# Side-chain swaps in a minibinder against a prophage protein

The binder covers a patch of a prophage protein where several strands present aromatic and aliphatic side chains, bordered by acidic residues and loops and ending at a C-terminal tryptophan. The binder is a helical chain of 69 residues. All structures and changes in binding described here are computed, and none has been measured experimentally.

Target sequence: MIRGISFEIPNKHGRLLGEILKPFETDEYNWLVGGEEAYFIVDGQFEEALFAGAGEIWDGITLKKLLEDNEYYIIFQDLKAFPQGKDIVEVKTYEEFLNSDCQLVLLVVDSCFVSIYCKNNKLIEDLFKNAQHRGYDHIRYITDANDTRTGLSVW

Starting binder sequence: NVVVRRLRRIREFLDRYTHDEDARDRIMRLIELLINNFGRLSLEEIMEIIREIYRRLRELMREEEREEQ

Modelled complex:
């Protein structure tokens, strides 16, 4: 069973989260933000944190604009998408992900390692093709057989 | 700068850390390197050092978590 995809992005600032999520309808979801170590980059300098703190809930329209219209450097990032009108709950394991209304989990670890878990197989394929188009490295599916994660956390 | 403030907070945490003192001390040296040279380093140099600090910090935290089980 395919759970998602993983790949490596360069250790660079940019709009990488917006690029990674391009195939996803980010603006149609509410987002739980966690595990954040990320900073705006303005005029070649580190500025304020991208997000104010863990546990923030962002509407998808605002989040999409943030990720597409700004430059930033990501060290750790945790983004979890919930359909409109559904309860937003903590999702700490793959089992909790399956048992919740959460539809997508995006994790960035060590600036470069991206994992995306998603319940929709067509979207998983679209995200895979997008990663290929962008030229990201080591693109692979995450499956029941190969997933070694003990939790859906960047730590 | 916001990054420097964050690194100082991490340093305060690590100063009290006792589980793997060699790994802690290596992270502390990288933090000191970055803080003391922040104004002279290029953005690319800062990103490389930051990535190394956080990678090592994550490894340290995950090792401690495993040992507690």
């Amino acid at each position: 069973m395919i759970r998602g995809i993983s790949f490596e992005i360069p250790n660079k600032h940019g709009r990488l989260l917006g690029e990674i999520l391009k195939p996803f309808e980010t603006d149609e979801y509410n987002w739980l933000v966690g595990g954040e170590e990320a900073y705006f980059i303005v005029d070649g300098q580190f500025e304020e944190a991208l997000f104010a703190g863990a546990g923030e809930i962002w509407d998808g329209i605002t989040l999409k604009k943030l990720l597409e219209d700004n430059e930033y450097y990501i060290i750790f990032q945790d983004l979890k998408a919930f359909p409109q009108g559904k309860d937003i709950v903590e999702v700490k394991t793959y089992e909790e992900f399956l048992n919740s209304d959460c539809q997508l989990v995006l994790l960035v670890v060590d600036s470069c390692f991206v994992s995306i878990y998603c319940k929709n197989n067509k979207l998983i394929e679209d995200l895979f093709k997008n990663a290929q188009h962008r030229g990201y490295d080591h693109i692979r599916y995450i499956t029941d057989a190969n997933d070694t994660r003990t939790g859906l956390s960047v730590w | 700068n916001v990054v420097v403030r964050r690194l100082r907070r991490i340093r305060e945490f690590l100063d009290r850390y006792t589980h793997d003192e060699d790994a802690r001390d290596r992270i502390m040296r990288l933090i000191e390197l970055l803080i003391n040279n922040f104004g002279r380093l290029s953005l690319e140099e800062i990103m490389e050092i930051i990535r190394e600090i956080y990678r090592r910090l994550r490894e340290l935290m995950r090792e401690e978590e495993r040992e507690e089980q």

The binder's helix 3 runs across the target from His13 and Phe46, over Ile75 and Phe76, to Trp155. Its N-terminus and helix 1 meet the target's Glu37, Tyr39 and Phe46. Each round applies swaps to the template, the best design so far, and is compared with it.

## Helix 3 and the central strands

Round 1, V2Y+V3W+I50F+R51F, sharply lowers predicted affinity. In helix 1, the new Tyr2 and Trp3 reach less of the target than the valines, giving up Tyr39 and Phe46 respectively. Phe50 adds contact with the target's Tyr73, but Phe51 cannot reproduce the arginine's hydrogen bond to the Asp110 backbone. The rings may be too bulky to seat together.

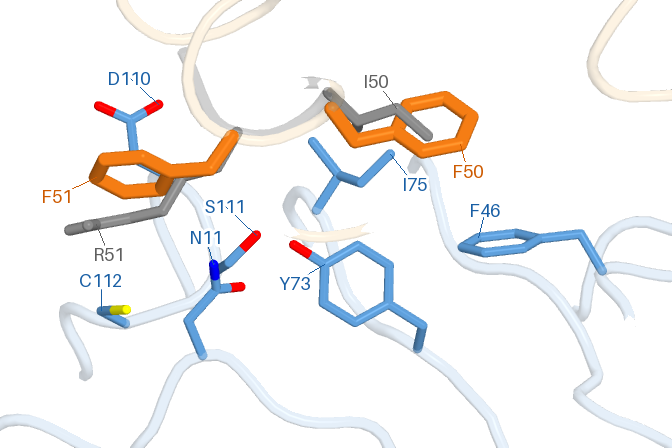
R51F and I50F near target Asn11, Phe46, Tyr73 and Asp110, with old side chains in gray, new ones in orange and target residues in blue. Throughout, dashed lines are the polar contacts of just the one model drawn; the description keeps to bonds found in a majority of the models.

In round 2, R51L+Y54L+R55N+R58Y ranks far lower, and no reliable complex emerges. The swaps alter the helix 3 face that meets the target's Glu37, Phe76, Asp110 and Trp155. Removing three arginines beside acidic residues may contribute.

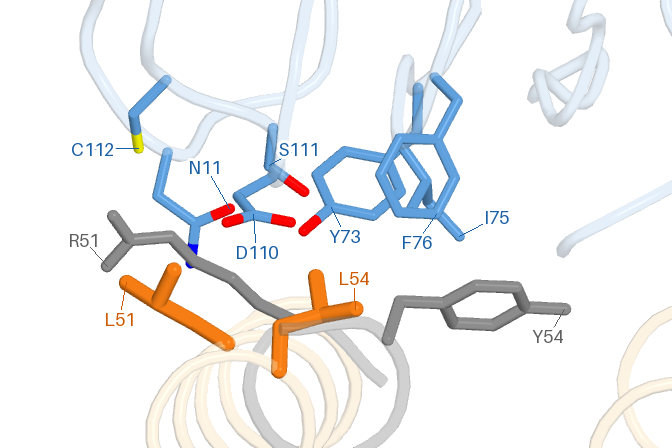
Y54L and R51L near target Ile75, Phe76 and Asp110.

Y54F, in round 3, is predicted to improve binding and enters the template. The binder's ring loses its hydrogen bond to the target's Glu37 but still lies against Glu37, Ile75 and Phe76, while binder Arg51 gains a salt bridge to Asp110. The hydroxyl's bond may not repay the cost of shedding water at this largely nonpolar site.

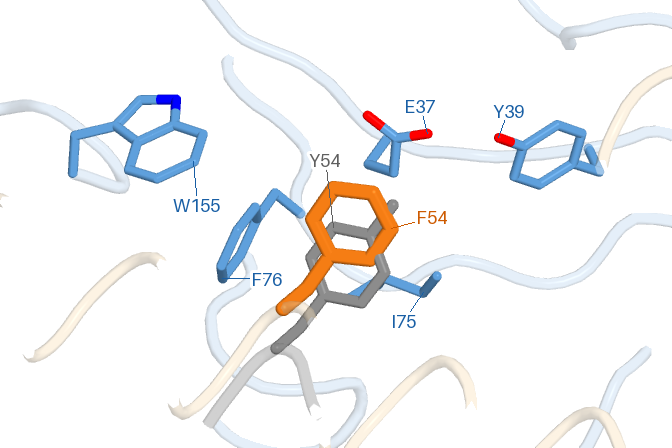
Y54F among target Glu37, Tyr39, Ile75 and Phe76.

Predicted affinity rises with D20F+L43I+M47I+R51Q in round 4, and all four swaps are carried forward. The binder's Phe20 has no lasting target contact, and Ile43 keeps the leucine's partners. Ile47 trades the target's Lys12 for Asn11 and loses a backbone hydrogen bond to Tyr73. Gln51 gives up the Asp110 salt bridge, but keeps the bond to that residue's backbone and adds one to Asn11. A neutral amide plausibly suits these polar loops, although no swap can be credited individually.

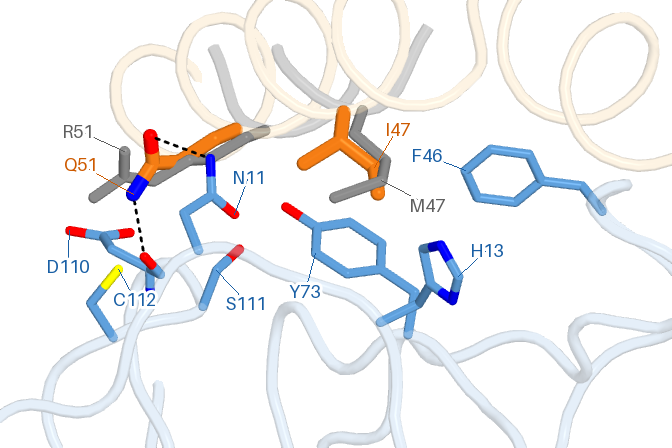
R51Q and M47I beside target Asn11, His13, Tyr73 and Asp110.

Round 5, R6L+I46L+I50L+F54W, is computed to be strongly unfavorable. The binder's Leu6 replaces the salt bridge to the target's Glu37 with simple packing, Leu46 stays on Phe46, and Leu50 leaves Ile75. Trp54 keeps the phenylalanine's partners, but binder Arg58 loses Phe76, perhaps displaced by the larger ring.

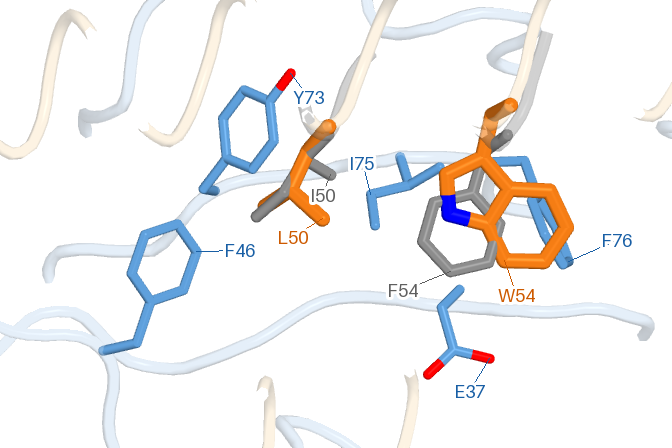
F54W and I50L near target Glu37, Phe46, Ile75 and Phe76.

With N1L+I43H+Q51G+R58F in round 6, predicted affinity falls steeply and the binder's placement becomes uncertain. Glycine at binder position 51 has no side chain to bond with the target's Asn11 and can weaken a helix, while His43 brings polarity next to Ile41 and Phe46. The old Asn1 and Arg58 both bonded to target backbone, so several causes are possible.

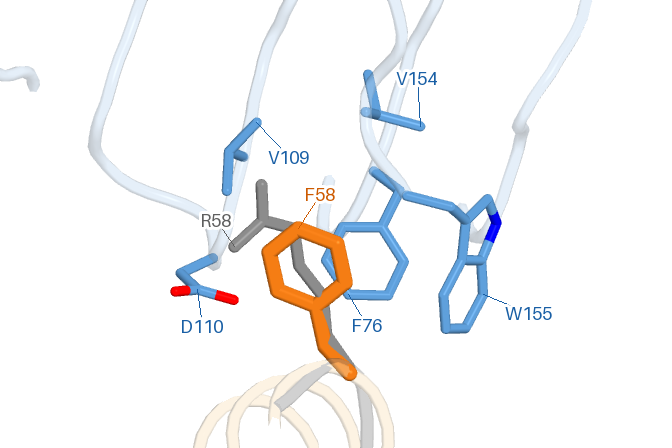
R58F near target Phe76, Val154 and Trp155, with the variant laid onto the template's pose.

E48V+Q51P+F54P+M61L ranks far lower in round 7. Binder position 48 only grazes the target either way. Pro51 loses the hydrogen bonds to the target's Asn11 and Asp110, Pro54 no longer reaches Glu37, and Leu61 drops the methionine's contact with Trp155. Prolines lack a backbone NH and probably distort helix 3.

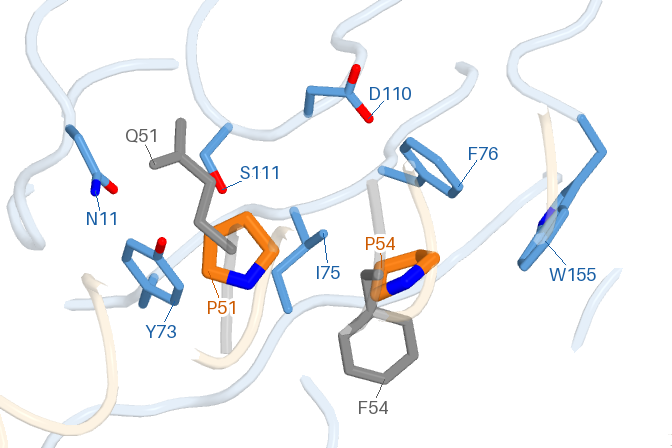
Q51P and F54P facing target Asn11, Ile75, Phe76 and Asp110.

Round 8, I50L, leaves predicted affinity essentially unchanged, and the template keeps isoleucine. The leucine stays on the target's Phe46 but lets go of Ile75. That contact appears dispensable, so this swap alone is unlikely to explain round 5.

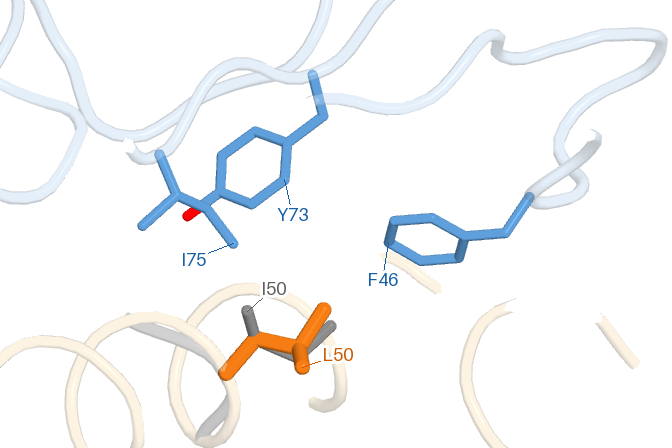
I50L beside target Phe46, Tyr73 and Ile75.

## Helix 3 toward the target's C-terminus

The charge reversal E63R in round 9 is computed to be neutral and is not adopted. Neither side chain at this binder position, late in helix 3, holds a steady contact with the target, which probably explains the indifference.

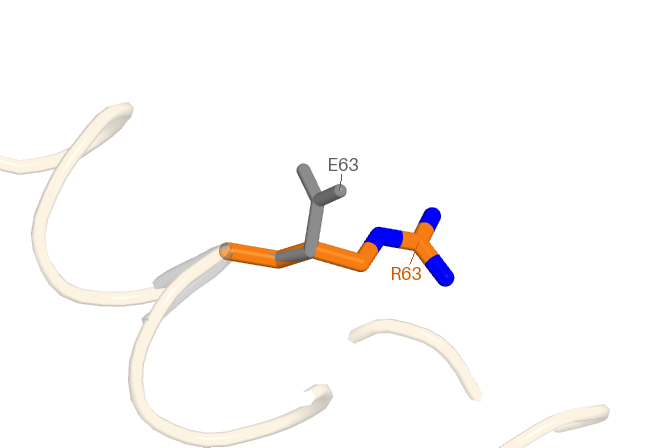
E63R, with no target residue close enough to be drawn.

In round 10, V3I+I50L+R58F+R62M ranks level with the template, which stays as it is. The binder's Ile3 keeps the target's Tyr39 and Phe46, and Leu50 again touches only Phe46. Phe58 loses the hydrogen bond to the Val154 backbone but lies against Phe76, Val154 and Trp155. Met62 loses the bond to Trp155 and only brushes it. Aromatic packing may offset the missing bonds, and R58F by itself seems an unlikely explanation for round 6.

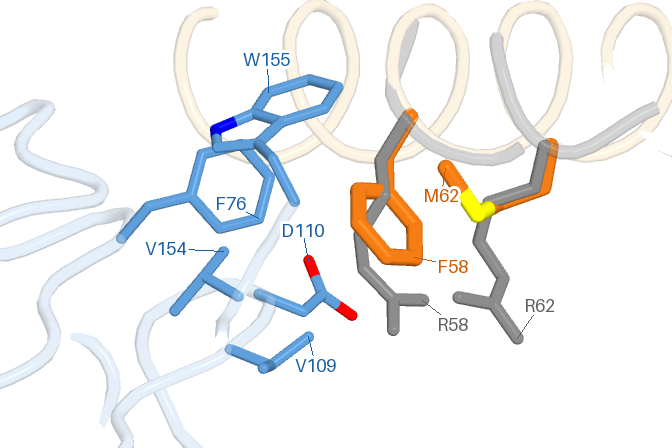
R58F and R62M near target Phe76, Val154 and Trp155.

F54M, in round 11, makes little difference to predicted binding and is not retained. Methionine reaches the same target residues as the ring, Glu37, Ile75 and Phe76, although binder Gln51 loses its bond to Asn11. A long, flexible nonpolar chain can apparently stand in for phenylalanine.

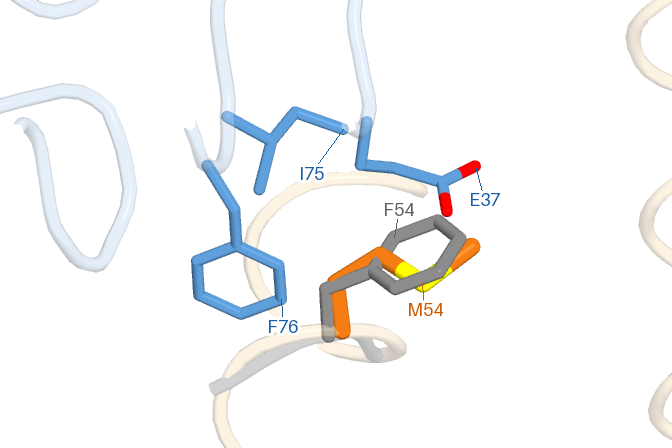
F54M against target Glu37, Ile75 and Phe76.

Round 12, R6S+I50M+R55H+R58Q, is predicted to impair binding severely. The binder's Ser6 exchanges the salt bridge for hydrogen bonds to the target's Glu37 and Tyr39, Met50 adds Tyr39, and His55 bonds to Asp110. Gln58 keeps the Val154 bond but leaves Val109 and Trp155, and binder Arg62 also loses Trp155. The new bonds may be poor compensation for the uncovered tryptophan and the lost positive charge.

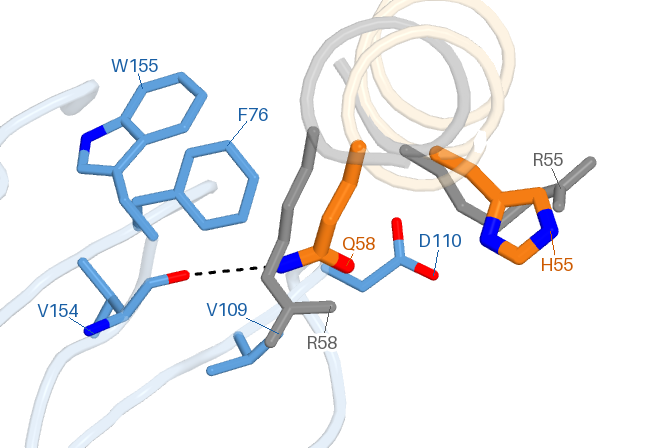
R58Q and R55H near target Val109, Asp110, Val154 and Trp155.

Predicted affinity falls sharply in round 13 with F54L alone. Leucine still touches the target's Ile75 and Phe76, but exchanges Glu37 for Asp110, and binder Ile50 comes off Phe46. Since phenylalanine and methionine both span this site, the shorter, branched leucine probably fills it poorly and shifts the helix.

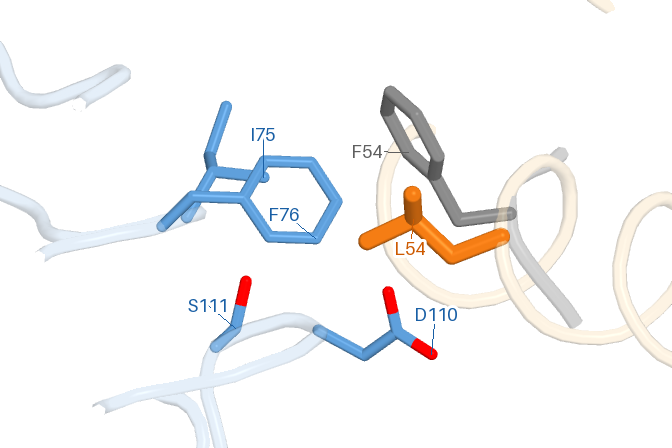
F54L near target Ile75, Phe76 and Asp110, with the template binder laid onto the new pose.

## Helix 3 along the Asn11 and His13 loop

I47E+Q51R+F54E+E64V, in round 14, ranks far lower and yields no dependable binding geometry. Binder position 64 had no steady contact, and Arg51 restores a starting residue. The glutamates replace nonpolar side chains that covered the target's Phe46, Tyr73, Ile75 and Phe76. Burying their charges is likely costly, especially at position 54, next to the target's Glu37.

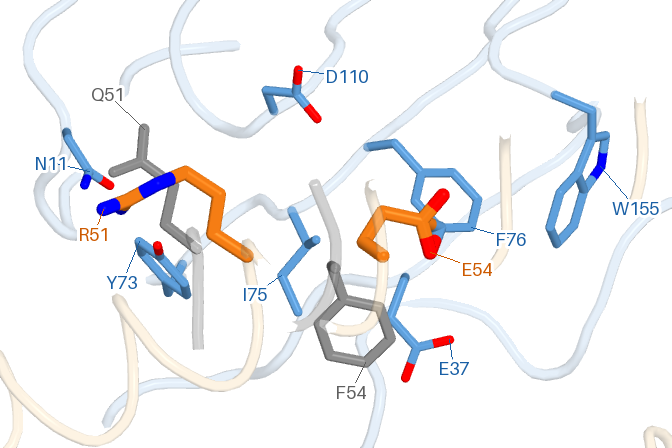
F54E and Q51R near target Asn11, Glu37, Phe76 and Asp110.

In round 15, V3L+I47S+Q51I+L57F is computed to be highly unfavorable. The binder's Leu3 keeps the valine's partners, and Phe57 makes fuller contact with the target's Trp155. However, the small Ser47 retains only Tyr73, leaving Asn11, His13 and Phe46, and Ile51 cannot form the glutamine's hydrogen bonds. Losses along these loops seem to outweigh the added packing.

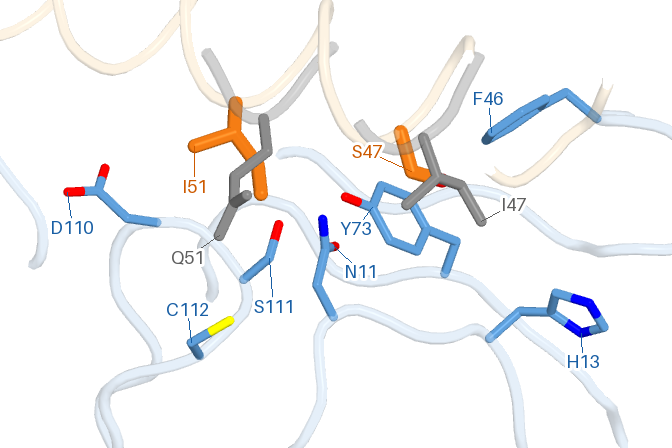
Q51I and I47S near target Asn11, His13, Tyr73 and Ser111.

Round 16, R6A+I43D+E48D+R55K, causes a large drop in predicted affinity, with no trustworthy pose. The binder's Ala6 cannot pair with the target's Glu37, and Asp43 puts a charge where isoleucine met Ile41 and Phe46. These seem likelier causes than the conservative swaps at binder positions 48 and 55.

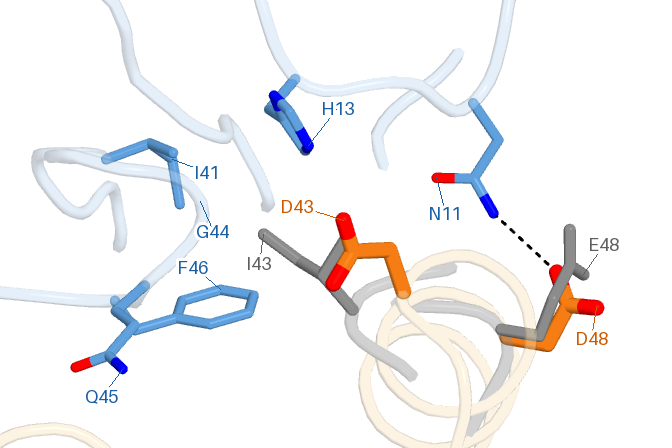
I43D and E48D near target Asn11, His13, Ile41 and Phe46.

I43N is predicted to impair binding in round 17. Asparagine forms hydrogen bonds to the target's His13 and the Gly44 backbone, but abandons the isoleucine's packing against Ile41 and Phe46. Binder Ile47 also loses Phe46. This single swap suggests that nonpolar cover matters more here than polar bonds, consistent with the histidine and aspartate variants.

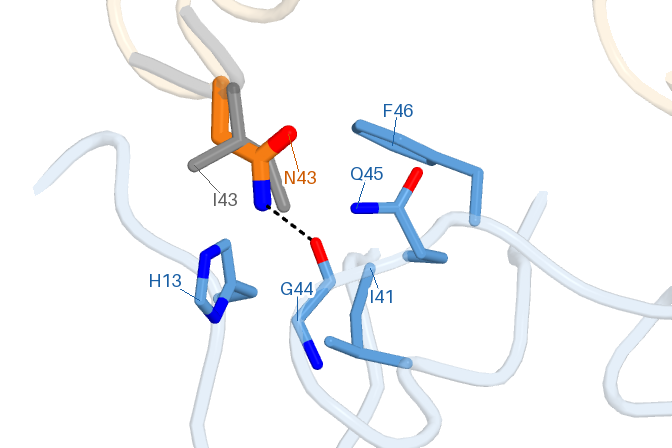
I43N among target His13, Ile41, Gly44 and Phe46.

V3K+Q51R+L57Q+R58Q ranks far lower in round 18, and the complex cannot be modelled with confidence. The binder's Lys3 brings charge to a spot where valine covered the target's Tyr39 and Phe46, Arg51 replaces the amide facing Asn11, and glutamines now occupy positions 57 and 58 near Trp155. Weaker nonpolar contact in both regions is a plausible cause.

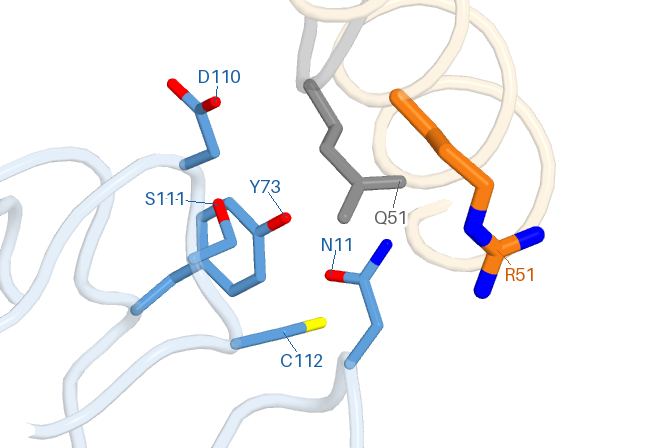
Q51R near target Asn11, Asp110 and Ser111.

In round 19, predicted affinity falls with I47E+I50L+Q51N+R55K. The binder's Glu47 hydrogen-bonds to the target's His13 but leaves Phe46 and Asn11. Asn51 keeps the Asp110 backbone bond and bonds to Ser111 instead of Asn11. Leu50 adds Tyr73, and Lys55 stays against Asp110. Polar bonds again seem not to replace nonpolar packing, although the swaps are not separated.

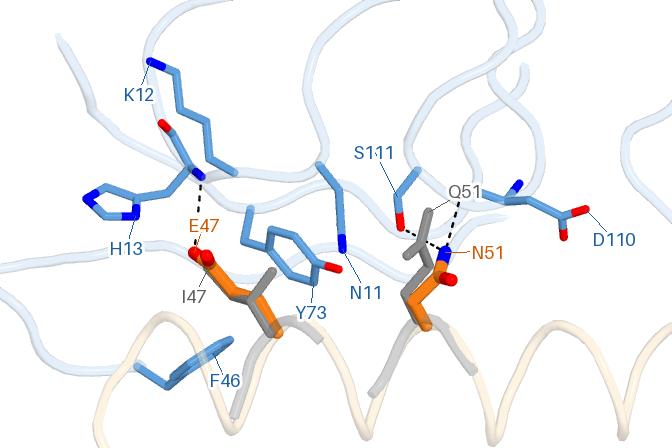
I47E and Q51N near target Asn11, His13, Phe46 and Ser111.

## The interface as a whole

The best design is the round 4 template, carrying D20F+L43I+M47I+R51Q+Y54F. It ranks far above the starting binder, and its interface is predicted with confidence.

Final binder sequence: NVVVRRLRRIREFLDRYTHFEDARDRIMRLIELLINNFGRLSIEEIIEIIQEIFRRLRELMREEEREEQ

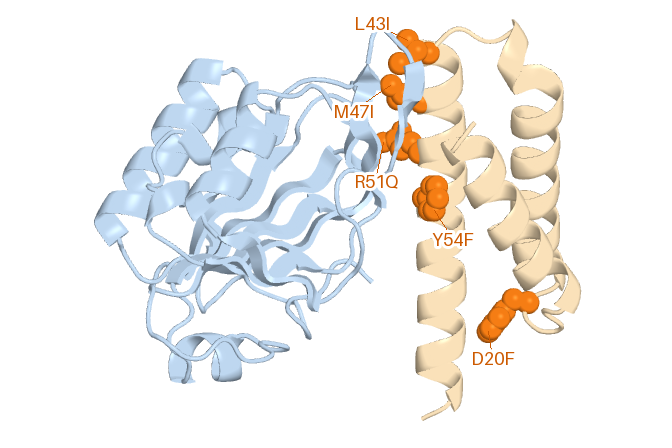
The whole final complex, with the target in pale blue, the binder in pale orange and side chains that differ from the start as orange spheres.

The predictions favor a continuous nonpolar stripe along helix 3. Binder position 54, over the target's Ile75 and Phe76, does best with phenylalanine or methionine, less well with tyrosine and poorly with leucine. Position 43 favors an aliphatic side chain against Ile41 and Phe46. Isoleucine at 47 and isoleucine or leucine at 50 complete the stripe, with valine or isoleucine at 3 covering Tyr39 and Phe46.

At the margins, the evidence comes from combined swaps. It favors a hydrogen-bonding side chain such as glutamine at binder position 51, facing the target's Asn11 and Asp110, and arginine at 6, opposite Glu37. Position 58 accepts arginine or phenylalanine, both of which cover Phe76 and Trp155. The predictions argue against prolines within helix 3, polar or charged residues in the stripe, and new hydrogen bonds gained at the expense of packing on the target's aromatic side chains.